# Tuning a Minibinder Against RsfS

Our target was the ribosomal silencing factor RsfS from Actinomycetota: MTEPQSLQQSTLERSTQPVREGGGVDDPHALALAIAKVADDLKAQDIVILSVADAVGYADYFVLATGNTDRQTKAVHDNVLKTIKDDERIIPKRVEGVTEATWILMDYLDVVLHVFTPDARDFYRLDRLYGDVPRESFGTPS

We began with this 93-residue minibinder: MNEPKILLAKKKLAGDKSLELFQQGKKLEIKATLGEEILIFKFPGYRQAQTAIPAVQFNVTEFLDSEEQKEGLKKFLKVVFEEAKEVYKDQLQ

Computed backbone of the complex, before any changes:
Amino acid sequence: MTEPQSLQQSTLERSTQPVREGGGVDDPHALALAIAKVADDLKAQDIVILSVADAVGYADYFVLATGNTDRQTKAVHDNVLKTIKDDERIIPKRVEGVTEATWILMDYLDVVLHVFTPDARDFYRLDRLYGDVPRESFGTPS
Amino acid sequence: MNEPKILLAKKKLAGDKSLELFQQGKKLEIKATLGEEILIFKFPGYRQAQTAIPAVQFNVTEFLDSEEQKEGLKKFLKVVFEEAKEVYKDQLQ
């Protein structure tokens, strides 16, 4: 019977890896879903995953979410940062817009989270700009 | 105000329309004057600038009447992109 220790050691090495910035993840869609899940748990609304690989040159997915206030957008940022670091061992390459919190961008390279207040969501219109890309809604109540 | 607002580029379009790019610290701002409408787009980082530029084109084009105005917008946004690369060059590594 071949000893499984080499496979276990490879698995354990991966599970004990330090945090890293995103990029080249095995399953970018799974990362997008994990991010969307955190936003949904914090009651962000209008959560949409856009498949943007053919539309932009720097990411596979955008995740769009709306927080009703700048405090809620900050809470989404804080909890995505913590949860994705804890669960996936990934931190974003960059975070932009946290100070004003009307549009927060968290760049995980393969996936980019955009958290808007409602007025900012309507102003930038990323949903319409990328109206032709494949998309899915997350956590949509009626 | 501790940081001055600096005009980096301006493009006048026909029909009382203009486009201006300002820098204030590490923030960039595009001000589009489109007759009586004024649209202001702010972004404090490189990736937001990359995202905002197509959004500016998409949103501002609705106020443009001619191909000359649309071409002027495209030229202005190319300048915005090059300025953003310089302003945020430490974020490109």

Let us look at the site. On one side lay target strands carrying R94, E96, W103, L105, D107 and H114. On the other lay a largely helical patch running from F123 to L129. The binder's first helix spanned both, with Y46, R47 and Q48 bonded through the backbone to target E96, T51 resting on target W103, and F58, N59 and E62 facing the patch. Binder strand 4 added F41 and K42 beside target Y124.

All the structures and effects that follow came from a model, so take them as plausible predictions that nobody has measured. Each trial was compared with the baseline, meaning the best design up to that point.

## 1. R47→K

We start in the binder's first helix, where R47→K left predicted affinity about the same. Arginine had formed a salt bridge with target D107, while lying near the like charge of target R94. Lysine lost the bridge but still lay against target Y58, L105 and D107 and kept the backbone bond to E96. Apparently either long, positive side chain could serve. The baseline kept arginine.

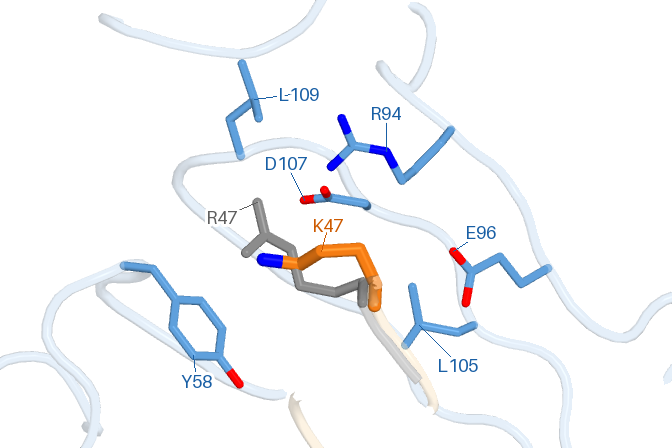
R47→K near target Y58, R94, E96 and D107, with the old side chain gray, the new one orange and target residues blue. Each close-up shows one of several predicted models, with close polar atoms joined by dashes; some don't hold up in repeat predictions, and the text doesn't count them.

## 2. N59→Q

With N59→Q, farther along that helix, the modelled interaction got stronger. Asparagine had hydrogen-bonded to target R125 and the backbone of F123. Glutamine gave up R125 and bonded to the backbone of both F123 and Y124. Its extra carbon probably put the amide within easier reach of the target's main chain. This design became the baseline.

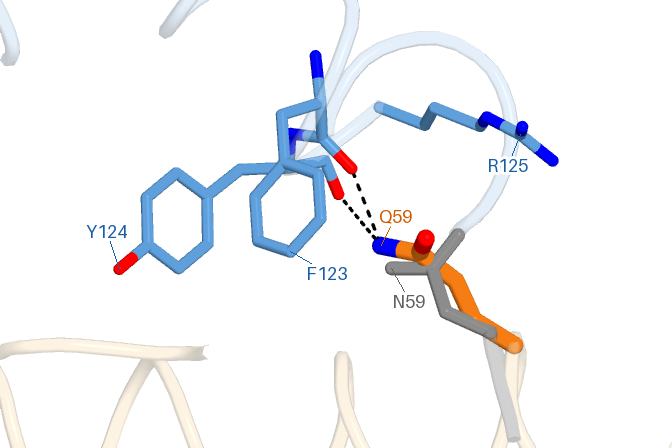
N59→Q beside target F123, Y124 and R125.

## 3. A55→S

Computed binding went down with A55→S, also in the first helix. Alanine had only grazed target Y124 and L129. Serine made a hydrogen bond to the Y124 backbone, and binder Q59 settled against target R125. Those gains do not explain the decline, though a hydroxyl must give up water to enter an interface. We kept alanine.

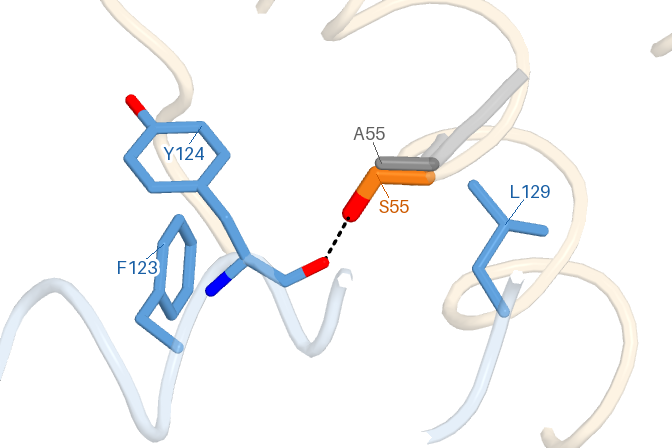
A55→S with target F123, Y124 and L129.

## 4. F58→I

The replacement F58→I made the design less likely to bind, by the model. The binder's phenylalanine had rested on target R128 and L129, whereas isoleucine merely brushed L129. A shorter side chain that branches close to the helix presumably could not cover the same surface. Phenylalanine stayed.

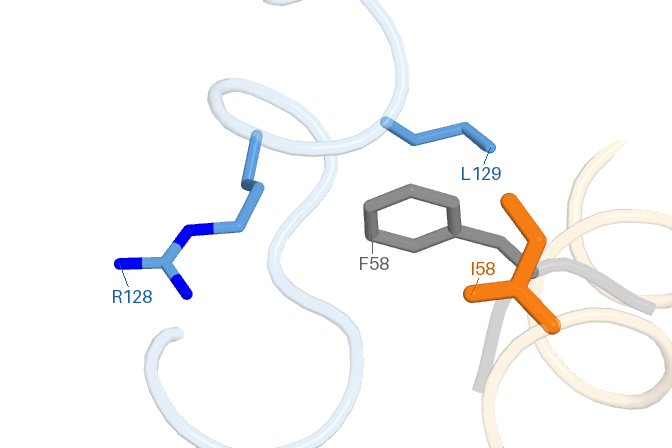
F58→I facing target R128 and L129.

## 5. K42→P

Now to binder strand 4, where K42→P made no real difference to computed binding. Lysine's contact had been a backbone hydrogen bond to target Y124, and proline preserved it. Since proline has no backbone NH to donate, the bond presumably used the carbonyl oxygen. The baseline was unchanged.

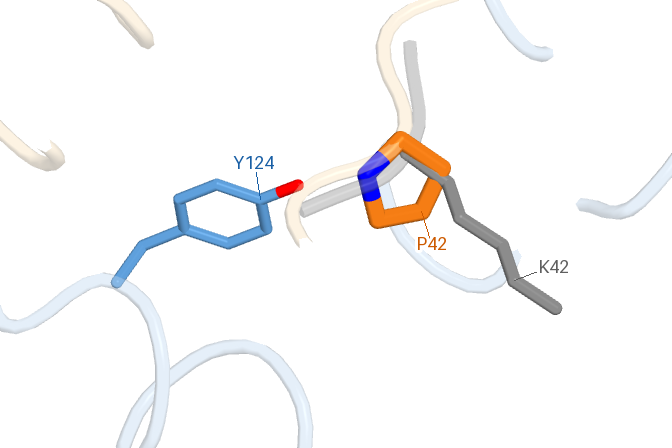
K42→P next to target Y124.

## 6. F58→L

Back on the first helix, predicted affinity was lower with F58→L. Leucine held on to target R128 but let go of L129. Elsewhere, binder Q59 came to lie against target R125, and binder F41 lost its packing on target Y124. Like isoleucine, leucine was hydrophobic yet failed to span both partners, which suggests that the ring's size and shape mattered. It was not carried forward.

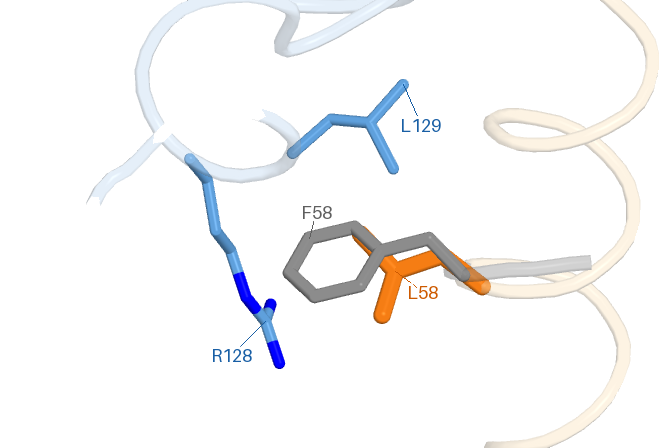
F58→L alongside target R128 and L129.

## 7. E62→H

One helical turn on, E62→H made the modelled interaction much weaker. In the baseline, glutamate had only lightly touched target R125 and R128. Histidine found no lasting contact, and binder F41 lost its hold on target Y124. A negative charge can attract nearby arginines without close contact, so losing it may have been the cost. Glutamate remained.

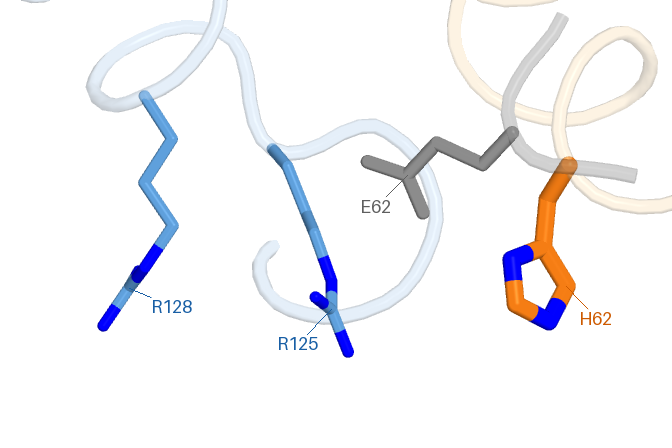
E62→H near target R125 and R128.

## 8. K42→F

In strand 4, K42→F lowered computed binding. The backbone bond to target Y124 survived, so the contacts offer no explanation. Losing the positive charge seems an unlikely cause by itself, because proline had been tolerated. Perhaps the bulky ring suited this spot poorly. We stayed with lysine.

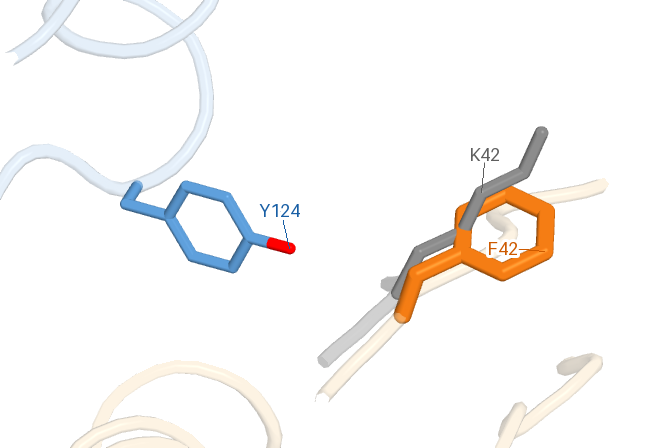
K42→F beside target Y124.

## 9. Q59→E

By the model, Q59→E left the design far less likely to bind. Glutamate formed a salt bridge with target R125, but the backbone bonds to target F123 and Y124 disappeared, as did binder F41's packing on Y124.

Consider the chemistry. The two side chains are nearly the same shape, but glutamine's amide can donate hydrogen bonds to backbone carbonyls and a carboxylate cannot. Together with the asparagine result, this suggests that the position needed a donor of the right length. Glutamine kept its place.

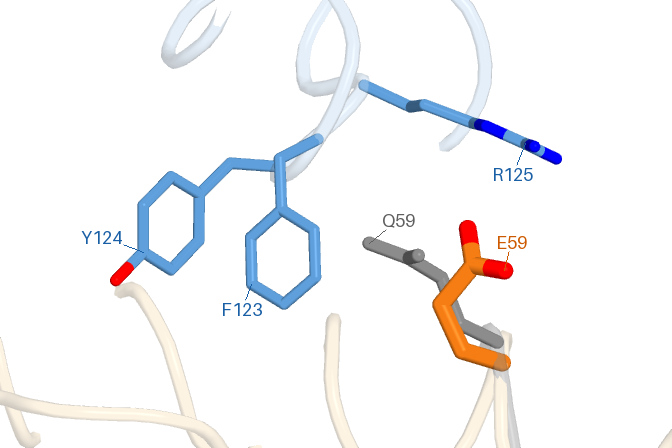
Q59→E with target F123, Y124 and R125.

## 10. E62→Y

Predicted affinity fell with E62→Y. Like histidine, tyrosine made no persistent contact with the target, where glutamate had skimmed R125 and R128. Both rings removed an acid from beside those arginines, which supports the electrostatic reading, although the drop was smaller this time. The baseline stood.

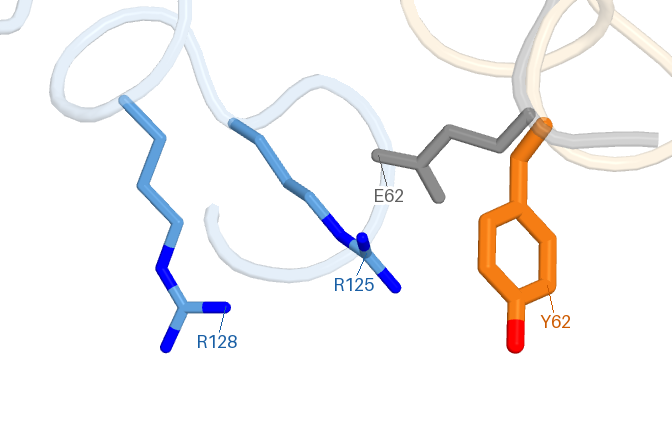
E62→Y in the vicinity of target R125 and R128.

## 11. T51→S

Computed binding dropped sharply with T51→S, in the first helix. Threonine had nestled among target W103, H114 and L126, while serine retained only W103. The two differ by a single methyl group, which probably filled the space between those target side chains. We kept threonine.

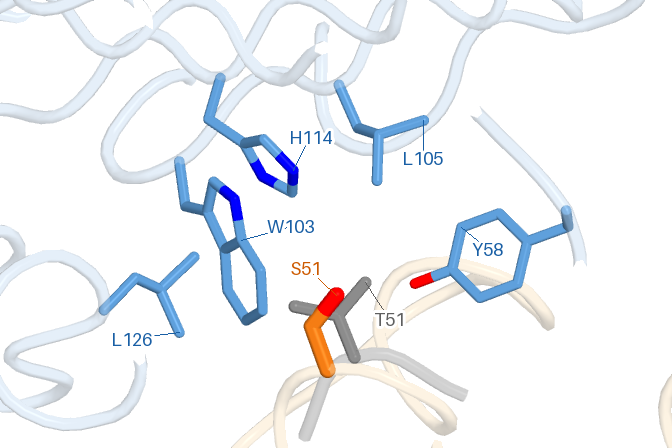
T51→S among target W103, H114 and L126.

## 12. P44→V

In the binder loop leading into the first helix, P44→V made the modelled interaction much stronger. Proline had just grazed target G97, and valine grazed both G97 and E96. So small a change in contacts hardly accounts for the effect. One possibility is that removing proline's ring let the loop present the helix more comfortably to target E96. This became the new baseline, carrying both V44 and Q59.

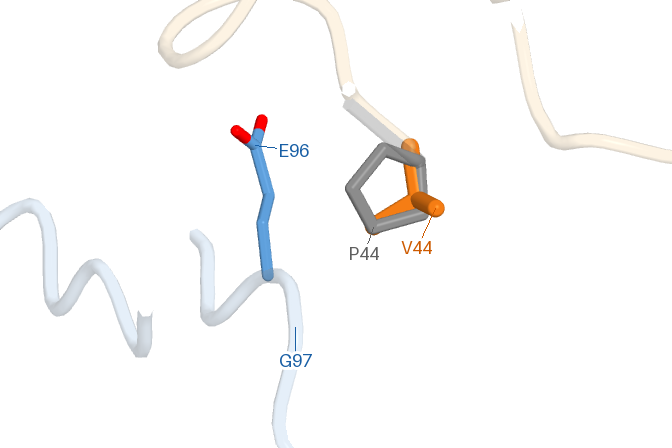
P44→V close to target E96 and G97.

## 13. A55→S

On this baseline, A55→S left predicted affinity essentially level. Serine again traded alanine's glancing contacts with target Y124 and L129 for a bond to the Y124 backbone. The earlier penalty did not recur, so the effect may have depended on the surrounding design. In neither setting did the added bond bring a gain, and alanine stayed.

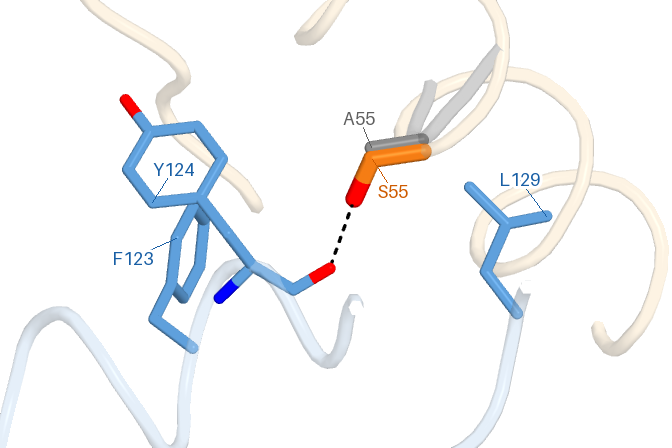
A55→S near target F123, Y124 and L129.

## 14. G45→S

With G45→S, just before the first helix, the design was far less likely to bind, by the model. Glycine had lightly touched target E96. The serine variant could not be placed reliably on the target, so we cannot interpret its contacts. Glycine can adopt backbone angles that other residues resist and fits where they would clash, and either property may have mattered here. It was retained.

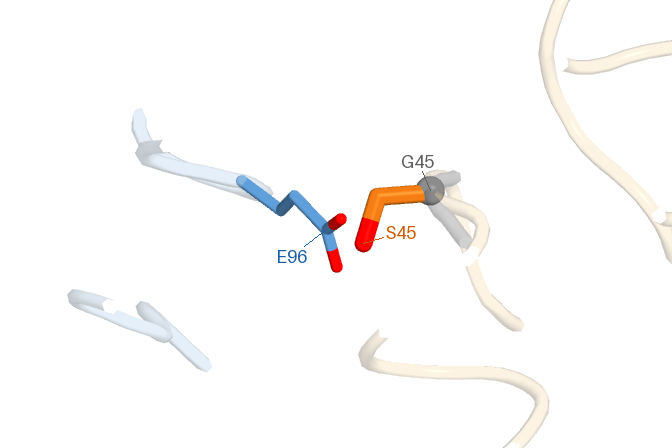
G45→S near target E96, with the variant laid onto the earlier design's pose.

## 15. F58→Y

Computed binding held steady with F58→Y. The binder's new tyrosine lay across target R128 and L129, just as phenylalanine had. Set beside isoleucine and leucine, this points to the aromatic ring as the useful feature, with the hydroxyl adding little. The baseline kept phenylalanine.

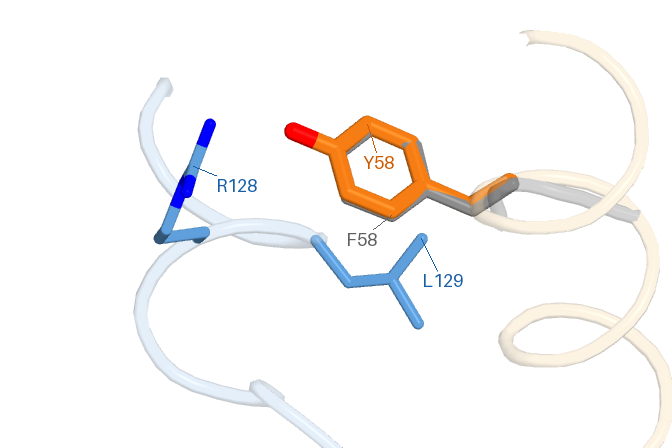
F58→Y against target R128 and L129.

## 16. A9→S

In the binder's first strand, A9→S left the modelled interaction much as it was. Neither residue made a sustained contact with the target, which probably explains the indifference. Alanine stayed.

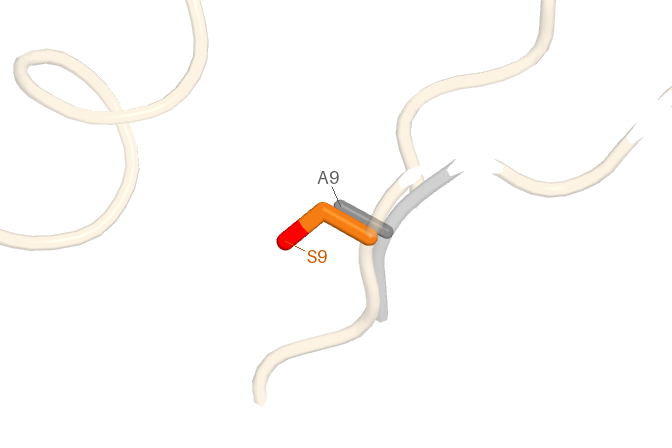
A9→S, with no target residue close enough to be drawn.

## What RsfS wants from a binder

The best design carried P44→V/N59→Q, and its predicted affinity was far higher than that of the starting design.

Here is its sequence: MNEPKILLAKKKLAGDKSLELFQQGKKLEIKATLGEEILIFKFVGYRQAQTAIPAVQFQVTEFLDSEEQKEGLKKFLKVVFEEAKEVYKDQLQ

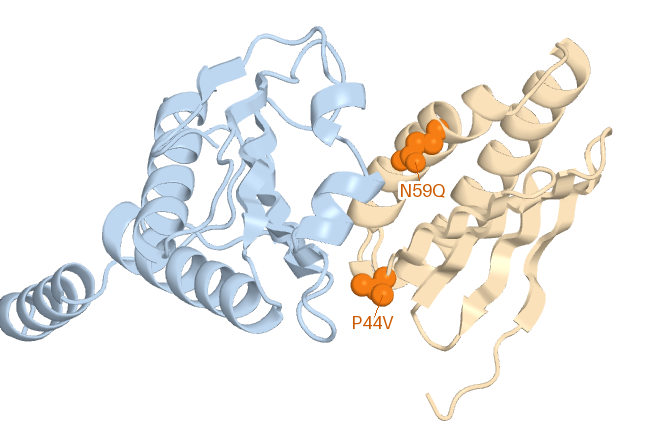
The whole final complex, with the target pale blue, the binder pale orange and the side chains that differ from the start as orange spheres.

So what did the predictions favor? In the confidently modelled final complex, binder Y46, R47 and Q48 made backbone bonds to target E96, Q48 lay on target W103 and L105, and F41 covered target F123 and Y124. Binder K27 paired with target E100, while Q91 and Q93 reached target R94 and K93. Of these binder positions only 47 was varied, and it accepted either arginine or lysine.

Along the binder's helix, the predictions favored threonine at 51 to fill the space by target W103, H114 and L126, and an aromatic ring at 58 across target R128 and L129. They preferred glutamine at 59 to bond with the target backbone around F123, and glutamate at 62 near the target's arginines. In the preceding loop, they favored valine over proline at 44 and glycine at 45.

They argued against serine at binder position 45 or 51, leucine or isoleucine at 58, an acid at 59, histidine or tyrosine at 62, and phenylalanine at 42. New polar contacts, whether from serine at 55 or glutamate at 59, were not enough to raise computed binding. The model seemed to reward close fit and well-placed bonds to the target's backbone.